# Substitutions in a minibinder against an OmpR/PhoB-type domain

The target is an OmpR/PhoB-type domain-containing protein from Xanthomonadaceae.

Target sequence: MREQQEPIYRFDDVEVRARPIGVRRGDRMIGVEPKAHAVLLQLLSHAGEAMERERLLDTVWGHRHVTPSVLNRIVAQLRRALGDDASNPRYIQTLHGRGYRFMVQPERDAGHDGAGGHLSDGSGSDGHDADGHAAERH

Starting binder sequence: SMLQEEIALYRKYLPPEEKNAQIVLDMLAKASKEKNPDIKAIRSRFKRAKGIDPDMRAAIKGLIELLEKQ

Every structure and every effect on binding described here is computed rather than measured.

## Glutamine, leucine, threonine and histidine at 15, 55, 58 and 62

The binder receives glutamine in place of Pro15, leucine in place of Asp55, threonine in place of Ala58 and histidine in place of Gly62. Asp55 hydrogen-bonds to target Asn72 and Tyr100 and pairs with target Arg79. Pro15, Ala58 and Gly62 meet target Arg80, Asn72 and, faintly, Ser69, respectively.

Together, the substitutions probably impair predicted binding severely. No reliable complex emerges. Losing the polar network of Asp55 is a plausible but unisolated cause, and the starting design remains the template, the best design so far.

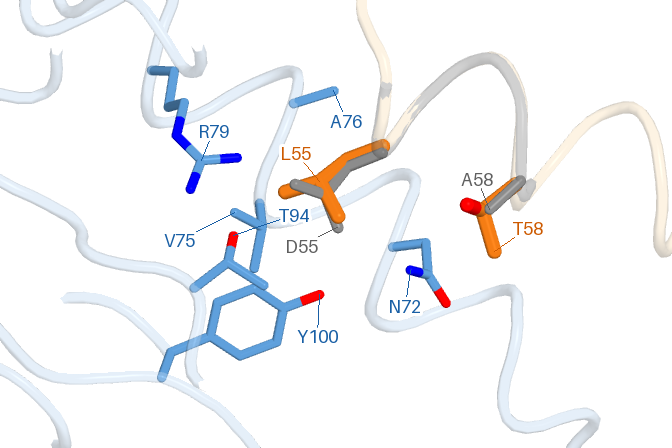
Leucine in place of Asp55 and threonine in place of Ala58, overlaid on the template's pose near target Asn72, Arg79 and Tyr100, with old side chains gray, new ones orange and target residues blue. Here and below, any dashes link polar atoms that lie close in one sampled model; only those that persist from model to model count as bonds in the text.

## Aspartate in place of Glu18

Binder Glu18, in a loop, lies against target Arg80 and forms a salt bridge with it. Consider aspartate here, which tends to worsen predicted binding. The bridge survives, but the packing disappears, perhaps because aspartate is shorter. Binder Tyr13 also loses target Val32, and the template stands.

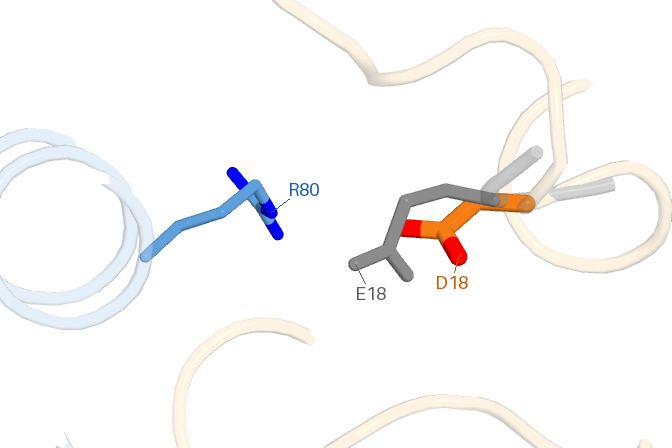
Aspartate in place of Glu18, beside target Arg80.

## Isoleucine in place of Leu66

Leu66, in binder helix 4, grazes target Thr67. Judged against the template, the isoleucine variant's predicted hold is neither firmer nor looser. Isoleucine rests more fully on Thr67, apparently to little effect, and is not kept.

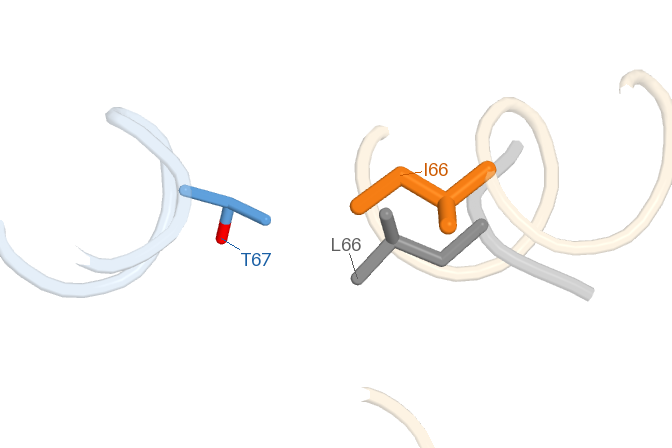
Isoleucine in place of Leu66, beside target Thr67.

## Asparagine, valine, glutamine and leucine at 6, 9, 53 and 58

This variant has asparagine in place of Glu6, valine in place of Leu9, glutamine in place of Asp53 and leucine in place of Ala58. In helix 1, Glu6 brushes target Thr67 and Leu9 target Arg73. Loop residue Asp53 meets target Ala76, and Ala58 target Asn72.

The set probably weakens modelled binding greatly and is discarded. The binder cannot be placed with confidence. Removing two acids facing an arginine-rich surface may contribute.

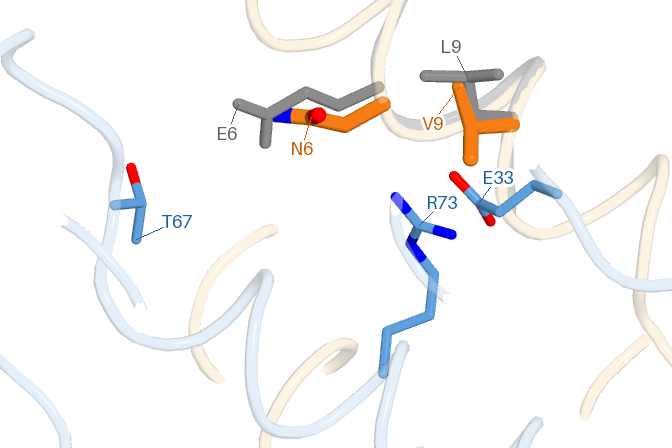
Asparagine in place of Glu6 and valine in place of Leu9, overlaid on the template's pose near target Glu33, Thr67 and Arg73.

## Phenylalanine, aspartate, glutamine and lysine at 13, 18, 56 and 58

The binder takes phenylalanine in place of Tyr13, aspartate in place of Glu18, glutamine in place of Met56 and lysine in place of Ala58. Tyr13, in helix 1, lies against target Val32, Glu33 and Gln77. The others contact target Arg80, Ala76 and Asn72, respectively.

Consider this combination, which tends to improve predicted binding and becomes the template. Phe13 keeps the ring's partners, Asp18 keeps only the salt bridge, Gln56 skims target Ala76 and Arg80, and Lys58 rests on target Asn72. Binder Ala59 gains a backbone hydrogen bond to target Ser69. Since Asp18 alone is unfavorable, the benefit presumably involves the other substitutions.

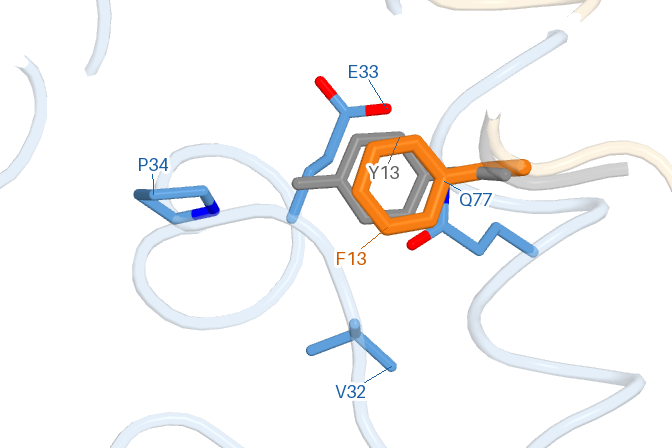
Phenylalanine in place of Tyr13, among target Val32, Glu33, Pro34 and Gln77.

## Tryptophan, glutamine, arginine and tyrosine at 2, 12, 13 and 18

This variant carries tryptophan in place of Met2, glutamine in place of Lys12, arginine in place of Phe13 and tyrosine in place of Asp18. Met2 touches target His65, Val66 and Thr67, while Lys12 has no regular partner. Phe13 covers the patch around target Val32, and Asp18 pairs with target Arg80.

Judged against the template, the variant's predicted hold is far looser, and it is dropped. No dependable pose is found. A charge at the aromatic site may be costly, but the four effects cannot be separated.

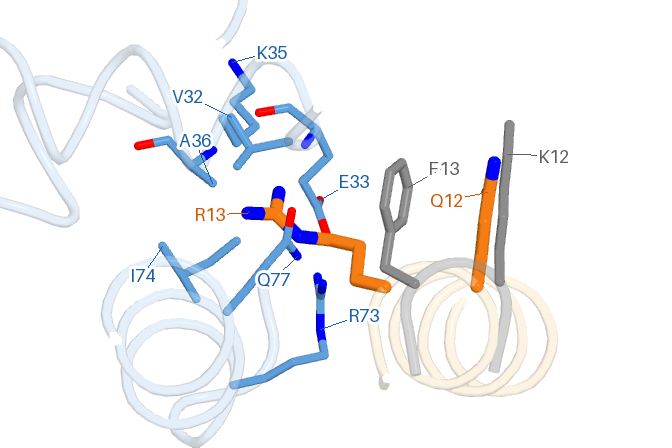
Arginine in place of Phe13 and glutamine in place of Lys12, overlaid on the template's pose near target Val32, Glu33, Arg73 and Gln77.

## Tyrosine in place of Arg45

Arg45, in binder helix 3, makes no lasting contact with the target. Tyrosine here probably impairs computed binding severely and is not retained. It too stays clear of the target, while binder Ala59 loses its hydrogen bond to target Ser69. Direct contacts do not explain the result.

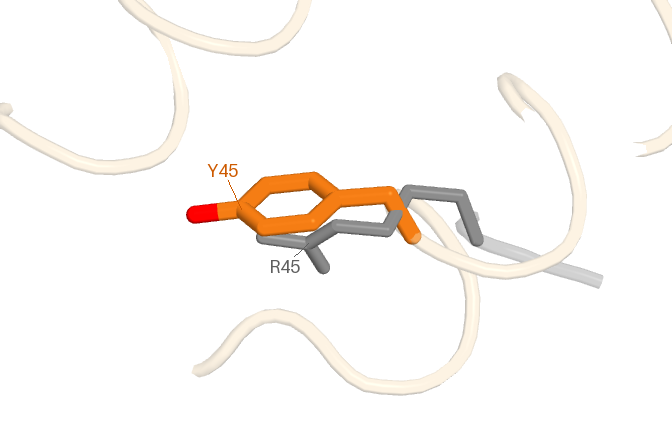
Tyrosine in place of Arg45, with no target residue close enough to draw.

## Lysine in place of Pro15

Binder Pro15 lightly touches target Arg80 from a loop. Consider lysine here, which tends to worsen modelled binding. Lysine lies against Arg80, but like charges and a more flexible loop may outweigh the added contact. Proline stays.

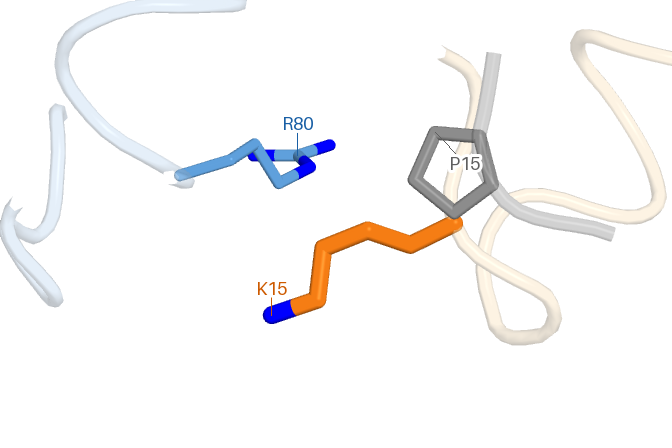
Lysine in place of Pro15, beside target Arg80.

## Methionine in place of Gln56

Gln56, in binder helix 4, only skims target Ala76 and Arg80, and methionine restores the starting residue. Judged against the template, this variant's predicted hold is much looser.

Methionine settles on Ala76, and binder Asp55 regains contacts with target Asn72 and Val75, but binder Glu6 loses target Val70. Glutamine stays, and this reversal supports its share in the earlier improvement. A polar amide may better suit the neighborhood of Arg80.

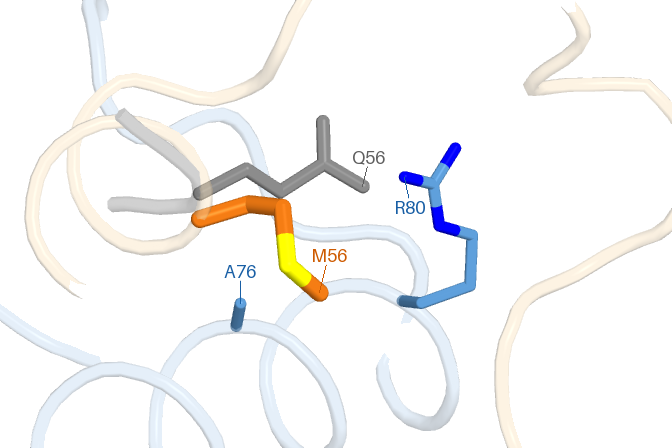
Methionine in place of Gln56, near target Ala76 and Arg80.

## Isoleucine in place of Arg57

Arg57, also in binder helix 4, has no consistent target partner. Isoleucine here probably improves predicted binding, and it joins the template.

Isoleucine has no steady partner either. Binder Phe13 gains target Gly31 and binder Asp55 hydrogen-bonds to target Asn72, while some contacts with target Thr67 and Ser69 lapse. The effect seems indirect, perhaps reflecting less positive charge near a basic surface.

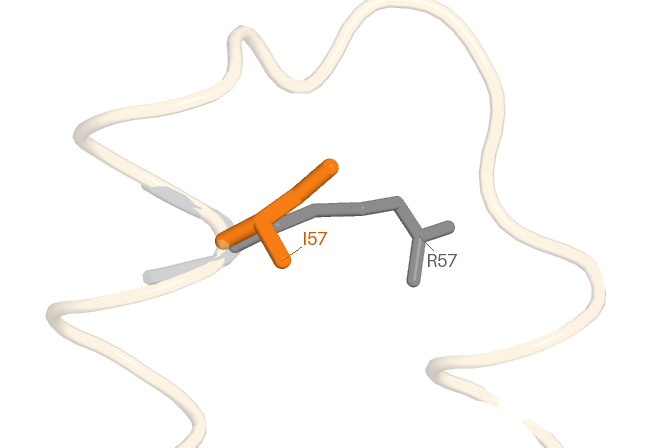
Isoleucine in place of Arg57, with no target residue within drawing range.

## Methionine in place of Tyr10

Tyr10, in binder helix 1, rests against target Arg73. Consider methionine here, which tends to improve predicted binding greatly and is carried forward.

Methionine keeps that contact, binder Leu9 and Leu14 join it on Arg73, and Leu14 also reaches target Ala76. A flexible chain may let the leucines approach where a ring holds them off. In exchange, binder Phe13 leaves target Gly31, and target Arg80 loses its packing with binder Pro15 and its salt bridge with binder Asp18.

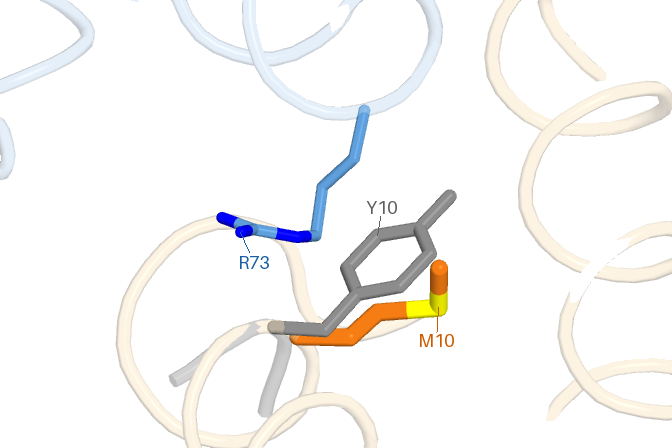
Methionine in place of Tyr10, beside target Arg73.

## Tyrosine in place of Lys58

Lys58, in binder helix 4, lies along target Asn72. Tyrosine here probably impairs modelled binding sharply, so lysine stays. The ring still meets Asn72, but binder Leu14 loses target Arg73, Ala76 and Gln77, while binder Pro15 and Asp18 resume their earlier contacts with target Arg80. The substitution may shift how the whole binder sits.

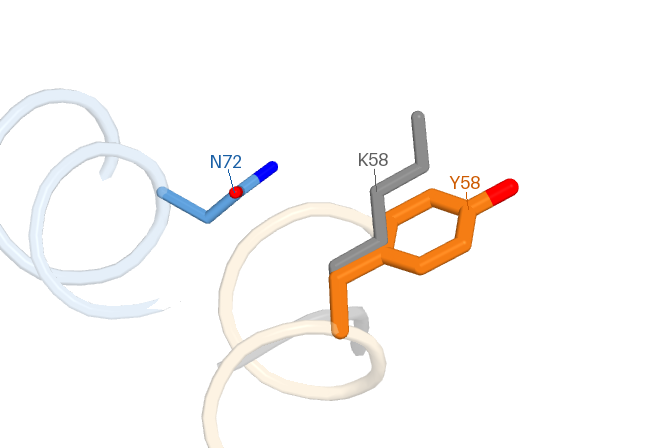
Tyrosine in place of Lys58, beside target Asn72.

## Lysine in place of Pro15, with Met10 present

In the current template, binder Pro15 makes a backbone hydrogen bond to target Arg80. Consider lysine in this setting, which tends to worsen predicted binding greatly and is set aside. It lies against Arg80 without that bond, and binder Asp18 recovers its salt bridge, but binder Leu14 loses the same three partners. Proline's rigidity may position the adjacent leucine.

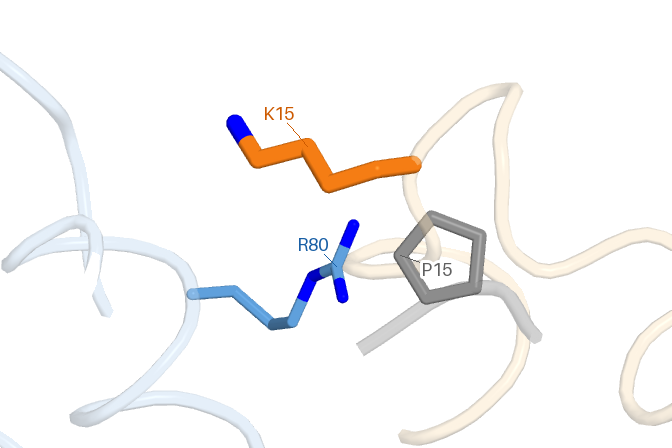
Lysine in place of Pro15 near target Arg80, with the template overlaid on the variant's pose.

## Glutamine in place of Lys58

A neutral amide replaces the binder lysine that rests on target Asn72. Judged against the template, the glutamine variant's computed hold is far looser, and it is not adopted. Contact with Asn72 persists, yet binder Leu14 withdraws as it does with tyrosine. Bulk alone therefore seems an unlikely cause, and lysine's reach or charge may matter.

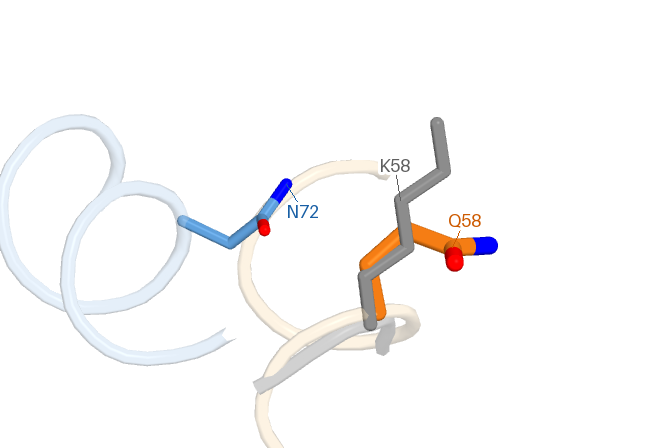
Glutamine in place of Lys58, beside target Asn72.

## Phenylalanine in place of Met10

Binder Met10 sits against target Arg73. Phenylalanine here probably impairs predicted binding severely, so methionine remains. The ring touches Arg73, but binder Leu9 and Leu14 lose the contacts gained with methionine. The resemblance to tyrosine suggests that the obstacle is the ring itself, with or without a hydroxyl.

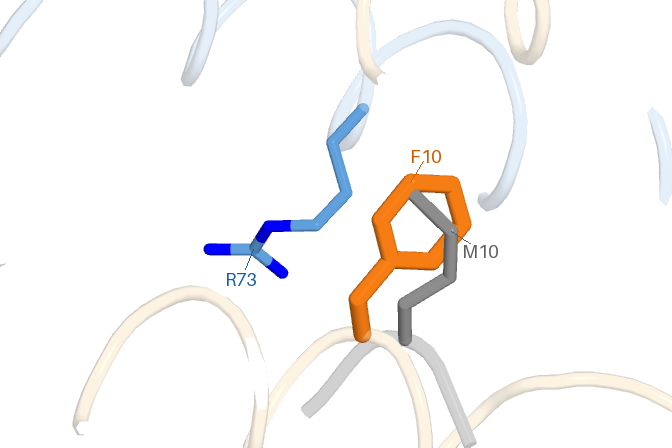
Phenylalanine in place of Met10, beside target Arg73.

## Arginine, isoleucine, glutamate and tyrosine at 6, 9, 59 and 66

The binder receives arginine in place of Glu6, isoleucine in place of Leu9, glutamate in place of Ala59 and tyrosine in place of Leu66. Glu6 forms a salt bridge with target Arg73, which Leu9 also touches. Ala59 fits against target Asn72 and Arg73, and Leu66 against target Thr67.

Consider this set, which tends to worsen modelled binding greatly and is rejected. No trustworthy pose results. Charge reversal at position 6 and crowding at 59 are possible causes, neither tested alone.

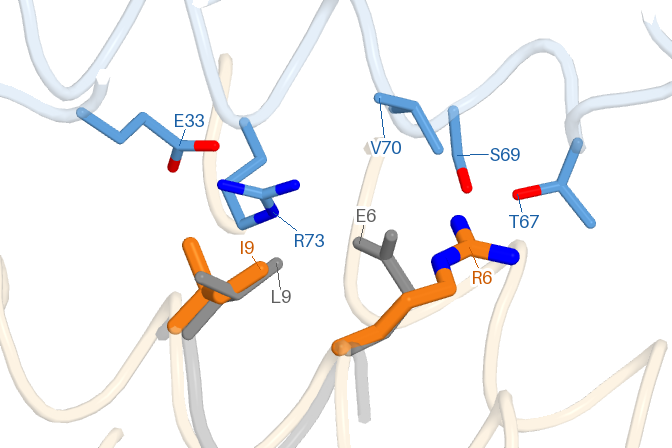
Isoleucine in place of Leu9 and arginine in place of Glu6, overlaid on the template's pose near target Thr67, Val70 and Arg73.

## What the target wants from a binder

The best design carries Met10, Phe13, Asp18, Gln56, Ile57 and Lys58. It is predicted to bind far better than the starting design, and its interface is modelled with confidence.

Final binder sequence: SMLQEEIALMRKFLPPEDKNAQIVLDMLAKASKEKNPDIKAIRSRFKRAKGIDPDQIKAIKGLIELLEKQ

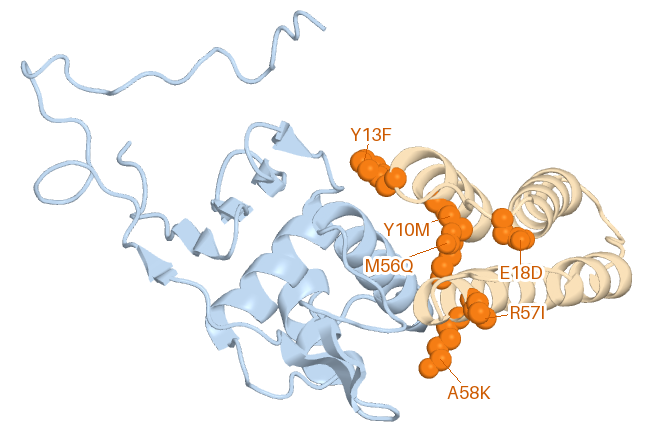
The final complex, with the target pale blue, the binder pale orange and side chains that differ from the start as orange spheres.

The predictions favor surrounding target Arg73 with nonaromatic, hydrophobic side chains, namely binder Leu9, Met10 and Leu14, while binder Glu6 supplies a countercharge. Nearby, the best design keeps an aromatic ring at 13 against target Val32, Glu33 and Gln77, and proline at 15. Seating Leu14 appears to matter more than the salt bridge from binder Asp18 to target Arg80.

At the start of binder helix 4, Asp53 and Asp55 pair with target Arg79, and Asp55 hydrogen-bonds to target Asn72 and Tyr100, although neither acid is tested alone. The predictions favor glutamine at 56, isoleucine over arginine at 57 and lysine at 58, with a small alanine retained at 59.

They disfavor a ring at binder position 10, lysine at 15, tyrosine at 45, methionine at 56, and tyrosine or glutamine at 58, even where the new side chain preserves or adds a contact.